A lone aspartate, set on a helix in a patch crowded with arginines, marks the binding site on a DUF488 domain-containing protein from a Chloroflexota bacterium. Facing it is a minibinder of 64 residues in two helices. Every structure and binding effect here comes from computation, not measurement.

Target: MKNHSPEAIYTIGVYGYGEAAFFAALQAHGIDLFVDIRRRRGMRGARYKFVNSSYLRAKLASLGIDYAHLLELAPTPRIRSLQDLVDQQQRLQRRSDRQDLCKEYVHEYKRDILRVYKRKPERKFVAKDALIRARQLADIPDAQPVLRPALFCVEGEPRACHRSLAAAEIAKQLGVEVKHIVAS

Starting binder: NQEEDEYDEYRLEWLREQLAETIAERAQGGLSADDREDLDRLIAFLEAEIAEIEEDLRRRRRAQ

Co-folded model of the target and the binder:
């Protein structure tokens, strides 16, 4: 059974947000499904603990926002290591300082996660199917529409995060826009 | 058809590598309950994908 298509594909990060502002931003944009695309859902330190799995899910539920952890869109450790090497070469002190993803990261994420280079339909990434899986993970009833899903990873700059790559491909296949929610 | 088989072989090798890596991650100490659940779910997803492609390859090769 197929449900209503989203109006847009949103993205959001957490770097640069305080807790109240982060959840207010989700509410201000009417986000109805939070799609977590991190490989691991734990943050060390106190500053961003509000996006740790248990707390995040409980808080989102209190706001009426459904939650799905869609691991199929997370980068693999190998893909992440490609960027880690570049970050070290650029002497970045924090991930929050990253401005862009390196070309090797983008290529491998597109090739193996989004499978955009496949010409034939077999084994292609299909945005509709991924959204169905996200709905199933979130236990959303078939009749309930998901209009404004947001893809989440921690980076402040969308260009520095796989969420921008995933959102672009999903939006392309669905014929909708990408809307990046950014701090300030 | 030959291009289809070649891609499926590439995809299987990639998926098997991901599965092995995920199983190794799962075996590490210090995982939270959420991390264990996530990795178990990913393992199941990878196993299902591998099985599907293996079955498709078997069907195509028997049809030849």
């Amino acid at each position: 059974m197929k449900n209503h298509s989203p109006e847009a594909i949103y993205t959001i990060g957490v770097y640069g947000y305080g807790e109240a502002a982060f959840f207010a931003a989700l509410q201000a944009h009417g986000i109805d499904l939070f799609v977590d695309i991190r490989r691991r859902r734990g943050m060390r330190g106190a500053r961003y603990k509000f996006v740790n799995s248990s707390y995040l899910r409980a808080k989102l539920a209190s706001l009426g926002i459904d939650y799905a952890h869609l691991l199929e869109l997370a980068p693999t450790p190998r893909i992440r290591s490609l960027q880690d090497l570049v970050d070290q070469q650029q002497r970045l002190q924090r991930r929050s300082d990253r401005q862009d993803l390196c070309k090797e990261y983008v290529h491998e994420y597109k090739r193996d996660i989004l499978r955009v280079y496949k010409r034939k339909p077999e084994r292609k990434f299909v945005a509709k199917d991924a959204l169905i899986r996200a709905r199933q993970l979130a236990d959303i009833p078939d009749a309930q529409p998901v209009l404004r899903p947001a893809l989440f990873c921690v980076e402040g700059e969308p260009r520095a995060c796989h969420r921008s790559l995933a959102a672009a491909e999903i939006a392309k296949q669905l014929g909708v826009e990408v809307k990046h929610i950014v701090a300030s | 058809n030959q291009e289809e088989d070649e891609y499926d072989e590439y995809r299987l090798e990639w998926l098997r590598e991901q599965l092995a890596e995920t199983i190794a991650e799962r075996a590490q100490g210090g995982l939270s309950a959420d991390d264990r659940e996530d990795l178990d779910r990913l393992i199941a997803f990878l196993e299902a994908e591998i099985a599907e492609i293996e079955e498709d390859l078997r069907r195509r090769r028997r049809a030849q």

Each mutant is built on and compared with the reference, the best design so far.

Problem: In the binder's first helix, E21 rests against target P77 and T22 hydrogen-bonds to target R39. Is the predicted effect of E21W/T22E enhancing, neutral or detrimental?

Solution: Detrimental. W21 still meets P77, and E22 forms a salt bridge with R39. These contacts don't explain the loss, and neither swap can be blamed alone.

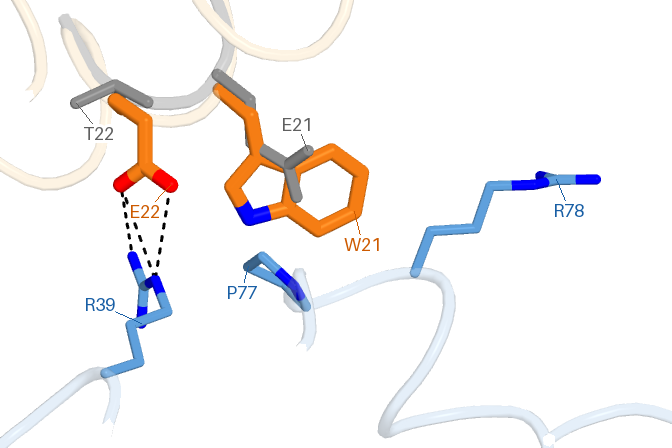
E21W/T22E near target R39, P77 and R78, with old side chains gray, new ones orange and target residues blue. The close-ups each come from a single predicted structure, whose polar contacts are dashed; the description keeps to bonds found in a majority of the models.

Problem: L42, in the binder's second helix, leans on target L71. Would L42I strengthen the modelled grip?

Solution: Yes, and it becomes the reference. I42 keeps L71 and also reaches target R39, while binder D38 gains a hydrogen bond to the backbone of target R41. Branching nearer the backbone probably gives a snugger fit.

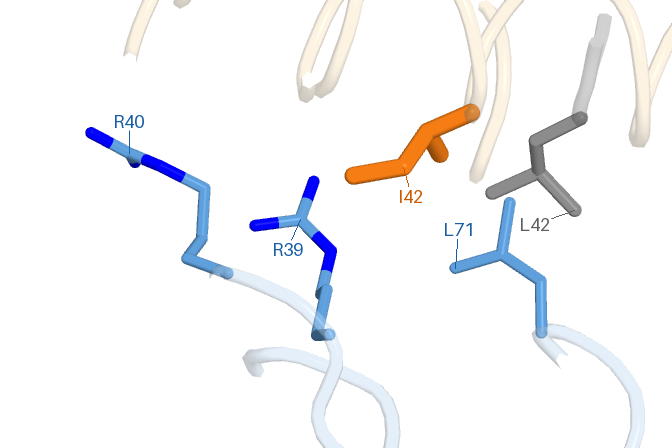
L42I with target R39, R40 and L71.

Problem: Binder R11 hydrogen-bonds to the backbone of target D112, close to the like charge of target R115. What does R11K do to predicted affinity?

Solution: It falls sharply. K11 only grazes those residues. Charge is conserved, so arginine's reach and broad hydrogen-bonding tip likely matter.

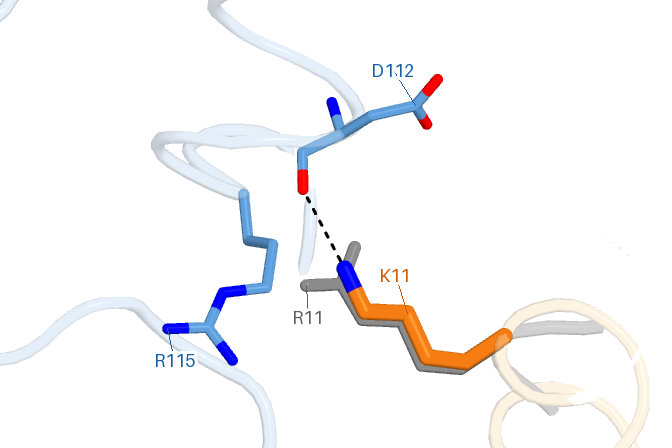
R11K with target D112 and R115.

Problem: In the first helix, binder L15 has no steady partner and Q18 lies against target T76. Would L15R/Q18V make a stronger or weaker binder in the model?

Solution: Stronger, and both swaps enter the reference. The pose shifts, R15 forms a salt bridge with target D112, and V18 settles against target P77. Pairing opposite charges and covering a nonpolar ring could each help, but the credit can't be divided.

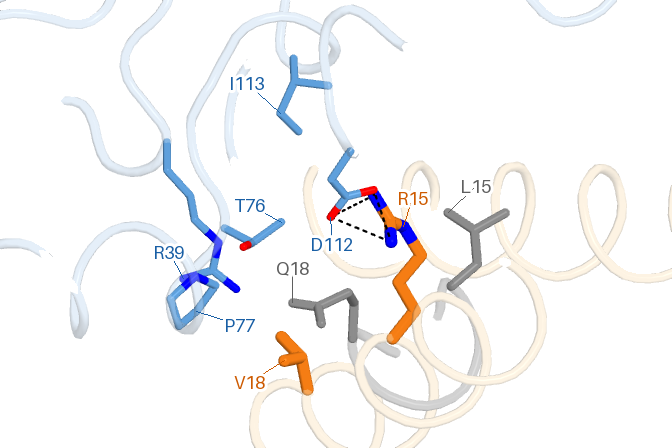
L15R/Q18V with target R39, T76, P77, D112 and I113.

Problem: Binder F45, in the second helix, lies across target L71 and E72. How does F45L look for predicted binding?

Solution: Very poor. The mutant finds no reliable placement on the target. Leucine may be too short to cover the surface that the ring spans.

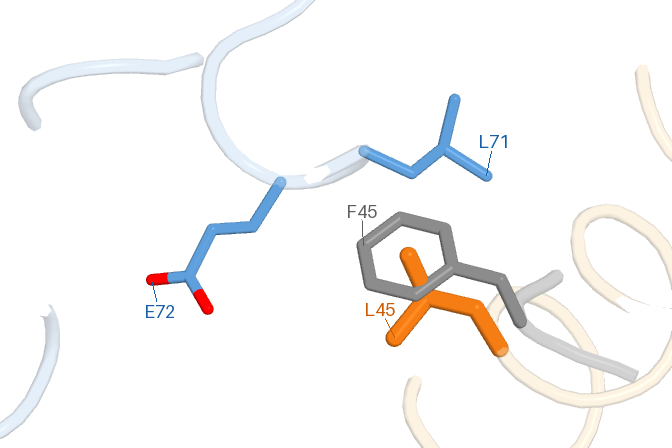
F45L with target L71 and E72.

Problem: Late in the second helix, binder D56 forms a salt bridge with target R123. How would you classify the computed effect of D56Q?

Solution: Strongly detrimental. Q56 holds no lasting contact, probably because a neutral amide cannot replace the attraction between acid and arginine.

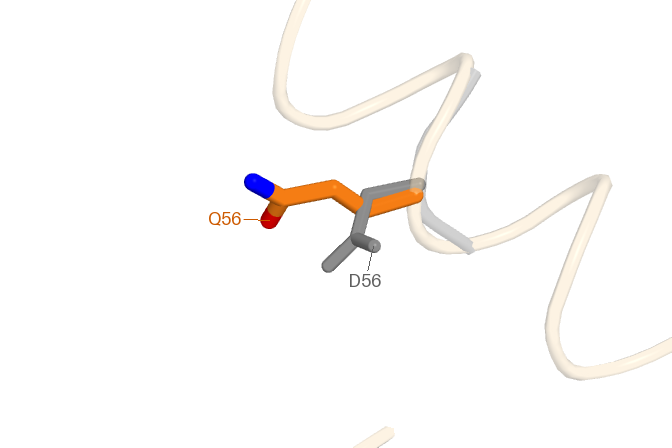
D56Q, with the old binder laid onto the new pose and no target residue close enough to draw.

Problem: Binder R15 pairs with target D112, and binder I42 touches target R39 and L71. Is R15N/I42L expected to tighten the grip?

Solution: No, it weakens it greatly. The pose shifts, N15 has no steady partner, and L42 trades L71 for target P77. The lost salt bridge and the altered packing may both contribute.

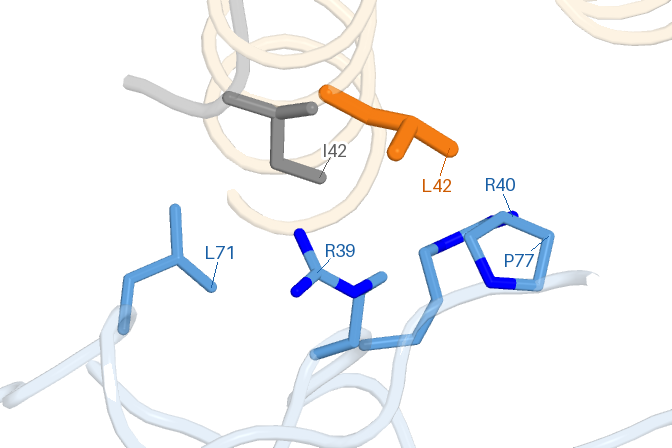
I42L with target R39, R40, L71 and P77.

Problem: Binder D56 pairs with target R123 in the reference. What is the effect of D56N on modelled affinity?

Solution: A steep decrease, with no dependable pose. Asparagine keeps aspartate's size, so together with D56Q this points to the missing charge.

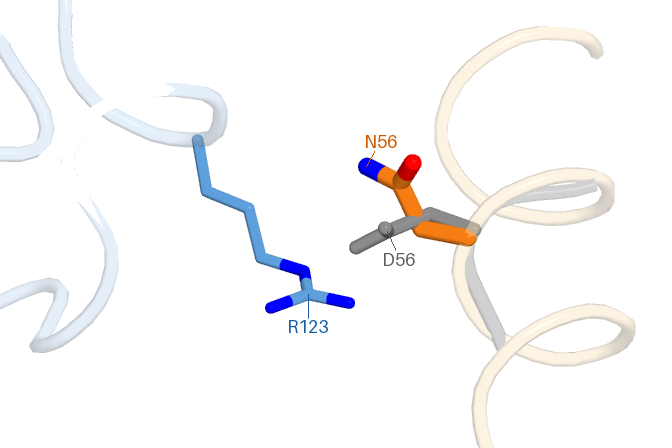
D56N laid onto the earlier design's pose, with target R123.

Problem: Binder Y7, in the first helix, hydrogen-bonds to target E108 and presses against it and target R111. With Y7K, would you predict a stronger or weaker binder?

Solution: Much weaker, and its placement becomes uncertain. Lysine might pair with E108, but it gives up a flat packing face and brings positive charge near R111.

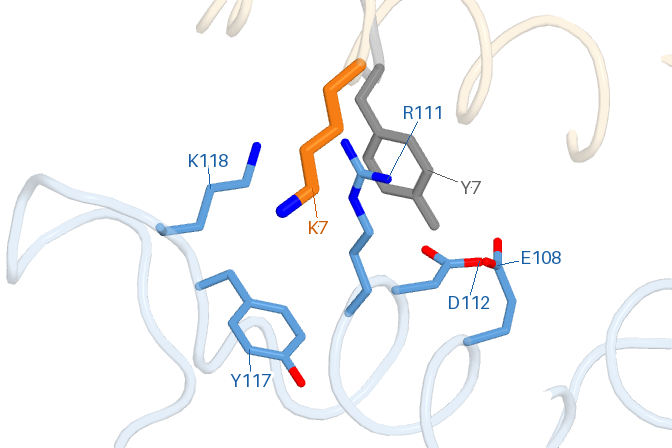
Y7K laid onto the earlier design's pose, with target E108, R111, D112, Y117 and K118.

Problem: Binder V18 touches target P77. How does V18W look for computed binding?

Solution: Promising: binding improves, and this becomes the reference. W18 spreads over target R39, T76 and P77. Its broad indole ring likely covers loop surface that smaller side chains leave exposed.

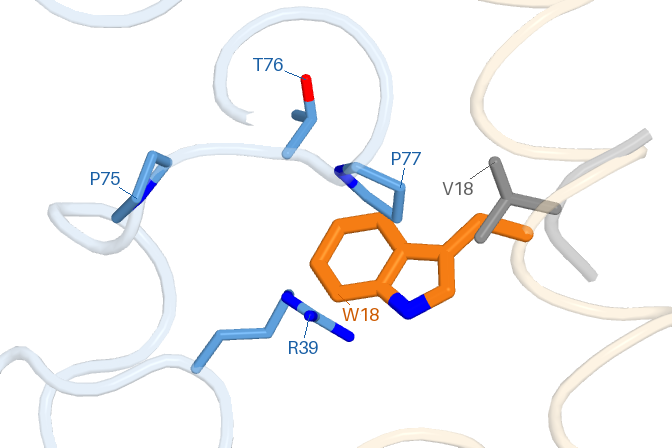
V18W with target R39, P75, T76 and P77.

Problem: At the start of the second helix, binder D34 hydrogen-bonds to the side chain and backbone of target S54. Is D34R predicted to be enhancing, neutral or detrimental?

Solution: Severely detrimental. R34 lies against target G42 and N52 instead. It probably suffers from losing the short hydrogen-bond acceptor, and perhaps from adding positive charge to a basic surface.

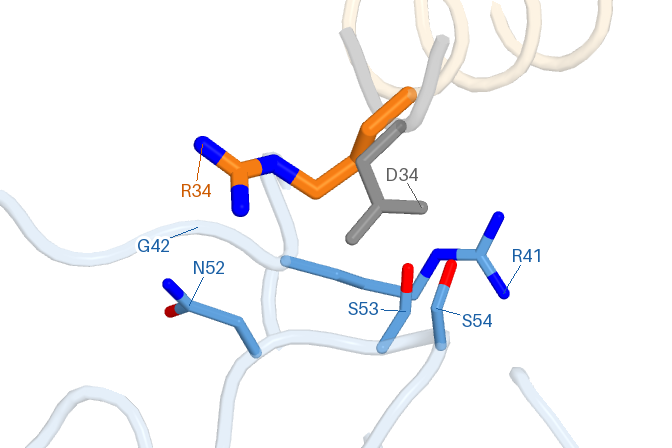
D34R with target R41, G42, N52, S53 and S54.

Problem: N1, at the binder's loose end, just brushes target R119. Would N1L strengthen the predicted grip?

Solution: No, it stays roughly where it was, as does the reference. L1 rests on target R119 and K120, but contacts from a flexible terminus may be worth little.

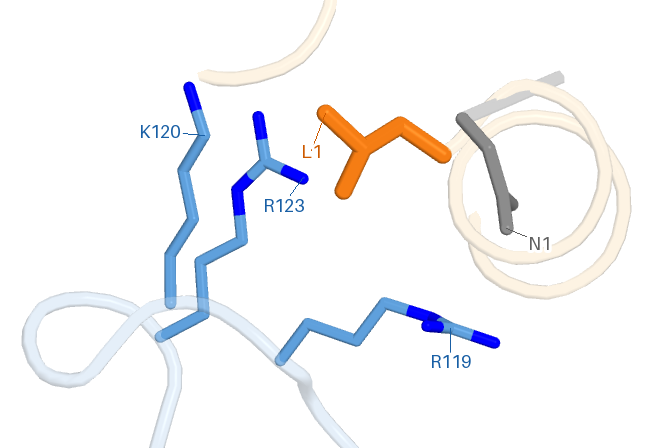
N1L with target R119, K120 and R123.

Problem: Binder Y7 now lies against target E108, R111 and D112, with a hydrogen bond to E108. How does Y7F affect computed affinity?

Solution: Not discernibly, so the reference keeps tyrosine. F7 touches target R111, D112 and K118, while binder Y10 picks up a hydrogen bond to E108. Given Y7K, the ring seems to matter more than the hydroxyl.

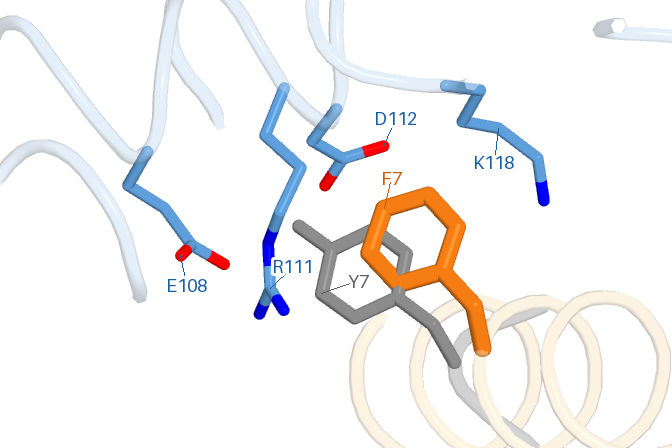
Y7F with target E108, R111, D112 and K118.

Problem: Binder F45 still covers target L71 and E72. Would F45Q give a stronger or weaker binder in the prediction?

Solution: Weaker. Q45 reaches both residues, but presumably packs less well than a ring. The loss is milder than with leucine, though the references differ.

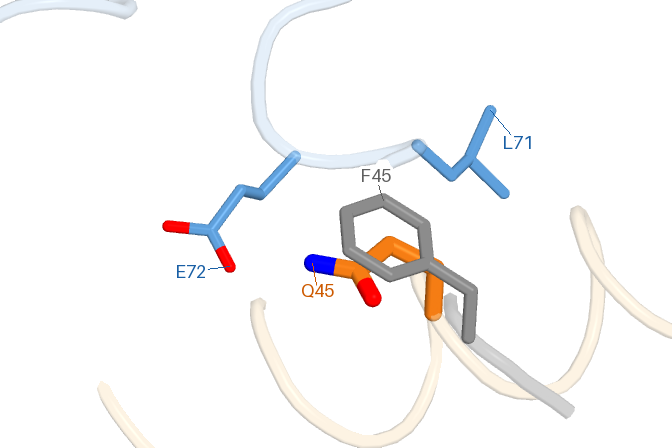
F45Q with target L71 and E72.

Problem: Near the binder's C-terminus, R60 touches target R123 and sits close to K118, both positive like itself. How does R60Y look for modelled binding?

Solution: Unremarkable, with binding about unchanged and the reference kept. Y60 lies against target K120 and R123. Removing the repulsion brings no clear gain, perhaps because salt bridges to R123 merely reshuffle, from binder E4 to D5 and D8.

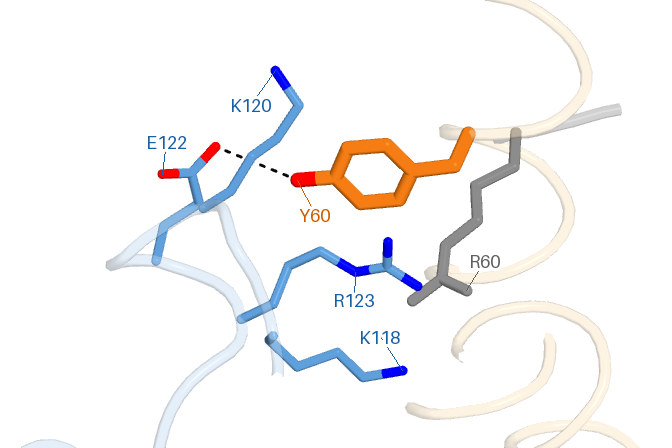
R60Y with target K118, K120, E122 and R123.

Problem: Binder N1 skims target R119, and binder R60 sits against target R123. How would you classify the predicted effect of N1V/R60W?

Solution: Neutral, and neither swap is kept. V1 touches R119, and W60 meets target K120, E122 and R123. Again, extra contact at the binder's ends appears to count for little.

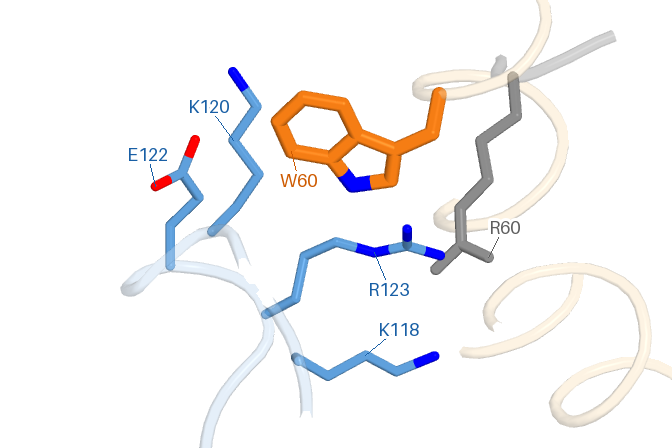
R60W with target K118, K120, E122 and R123.

Problem: Binder E3 makes only glancing contact with target R111, while binder D34 hydrogen-bonds to target S54. Would E3A/D34Y improve the computed grip?

Solution: No, it weakens it. A3 has no steady contact, and Y34 rests on target S53 without the bonds to S54. That loss echoes D34R, although E3A may contribute.

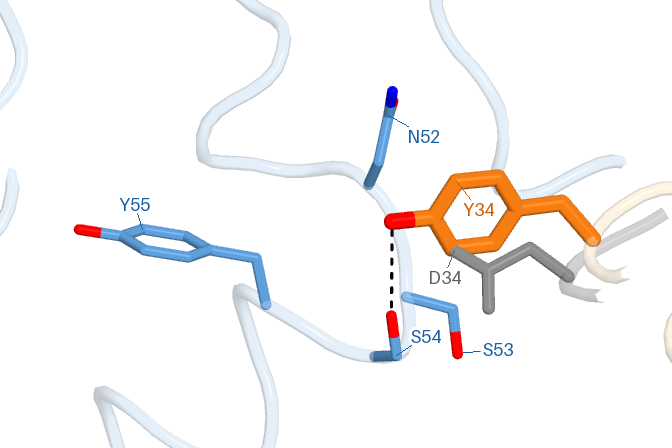
D34Y with target N52, S53, S54 and Y55.

The best design overall is the reference carrying L15R/Q18W/L42I. It has a confidently modelled interface and is predicted to bind far better than the starting design.

Final binder: NQEEDEYDEYRLEWRREWLAETIAERAQGGLSADDREDLDRIIAFLEAEIAEIEEDLRRRRRAQ

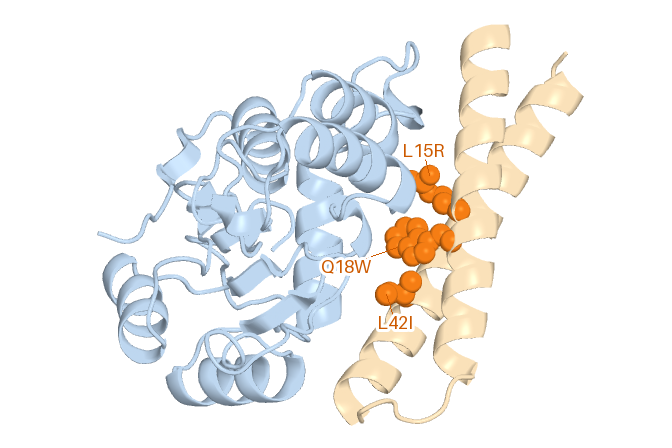
The final complex, with the target pale blue, the binder pale orange and side chains that differ from the start as orange spheres.

So what does this target want? On the binder's first helix, the predictions favor arginine at 11 and probably at 15, both facing target D112. They also favor an aromatic ring at 7 beside target R111, and tryptophan at 18 over target R39, T76 and P77.

On the second helix, they favor isoleucine at 42 and phenylalanine at 45 against target L71, and aspartate at 34 for target S54. Binder E25, D35 and D38 pair with target R40, though none was varied. Aspartate at 56 also looks worth keeping, although its salt bridge to target R123 is absent from the final model.

The predictions argue against lysine at 7 or 11, a bulky residue at 34, losing the ring at 45 and neutral amides at 56. Hydrophobic or aromatic swaps at 1 and 60 add contacts without a clear gain in predicted binding.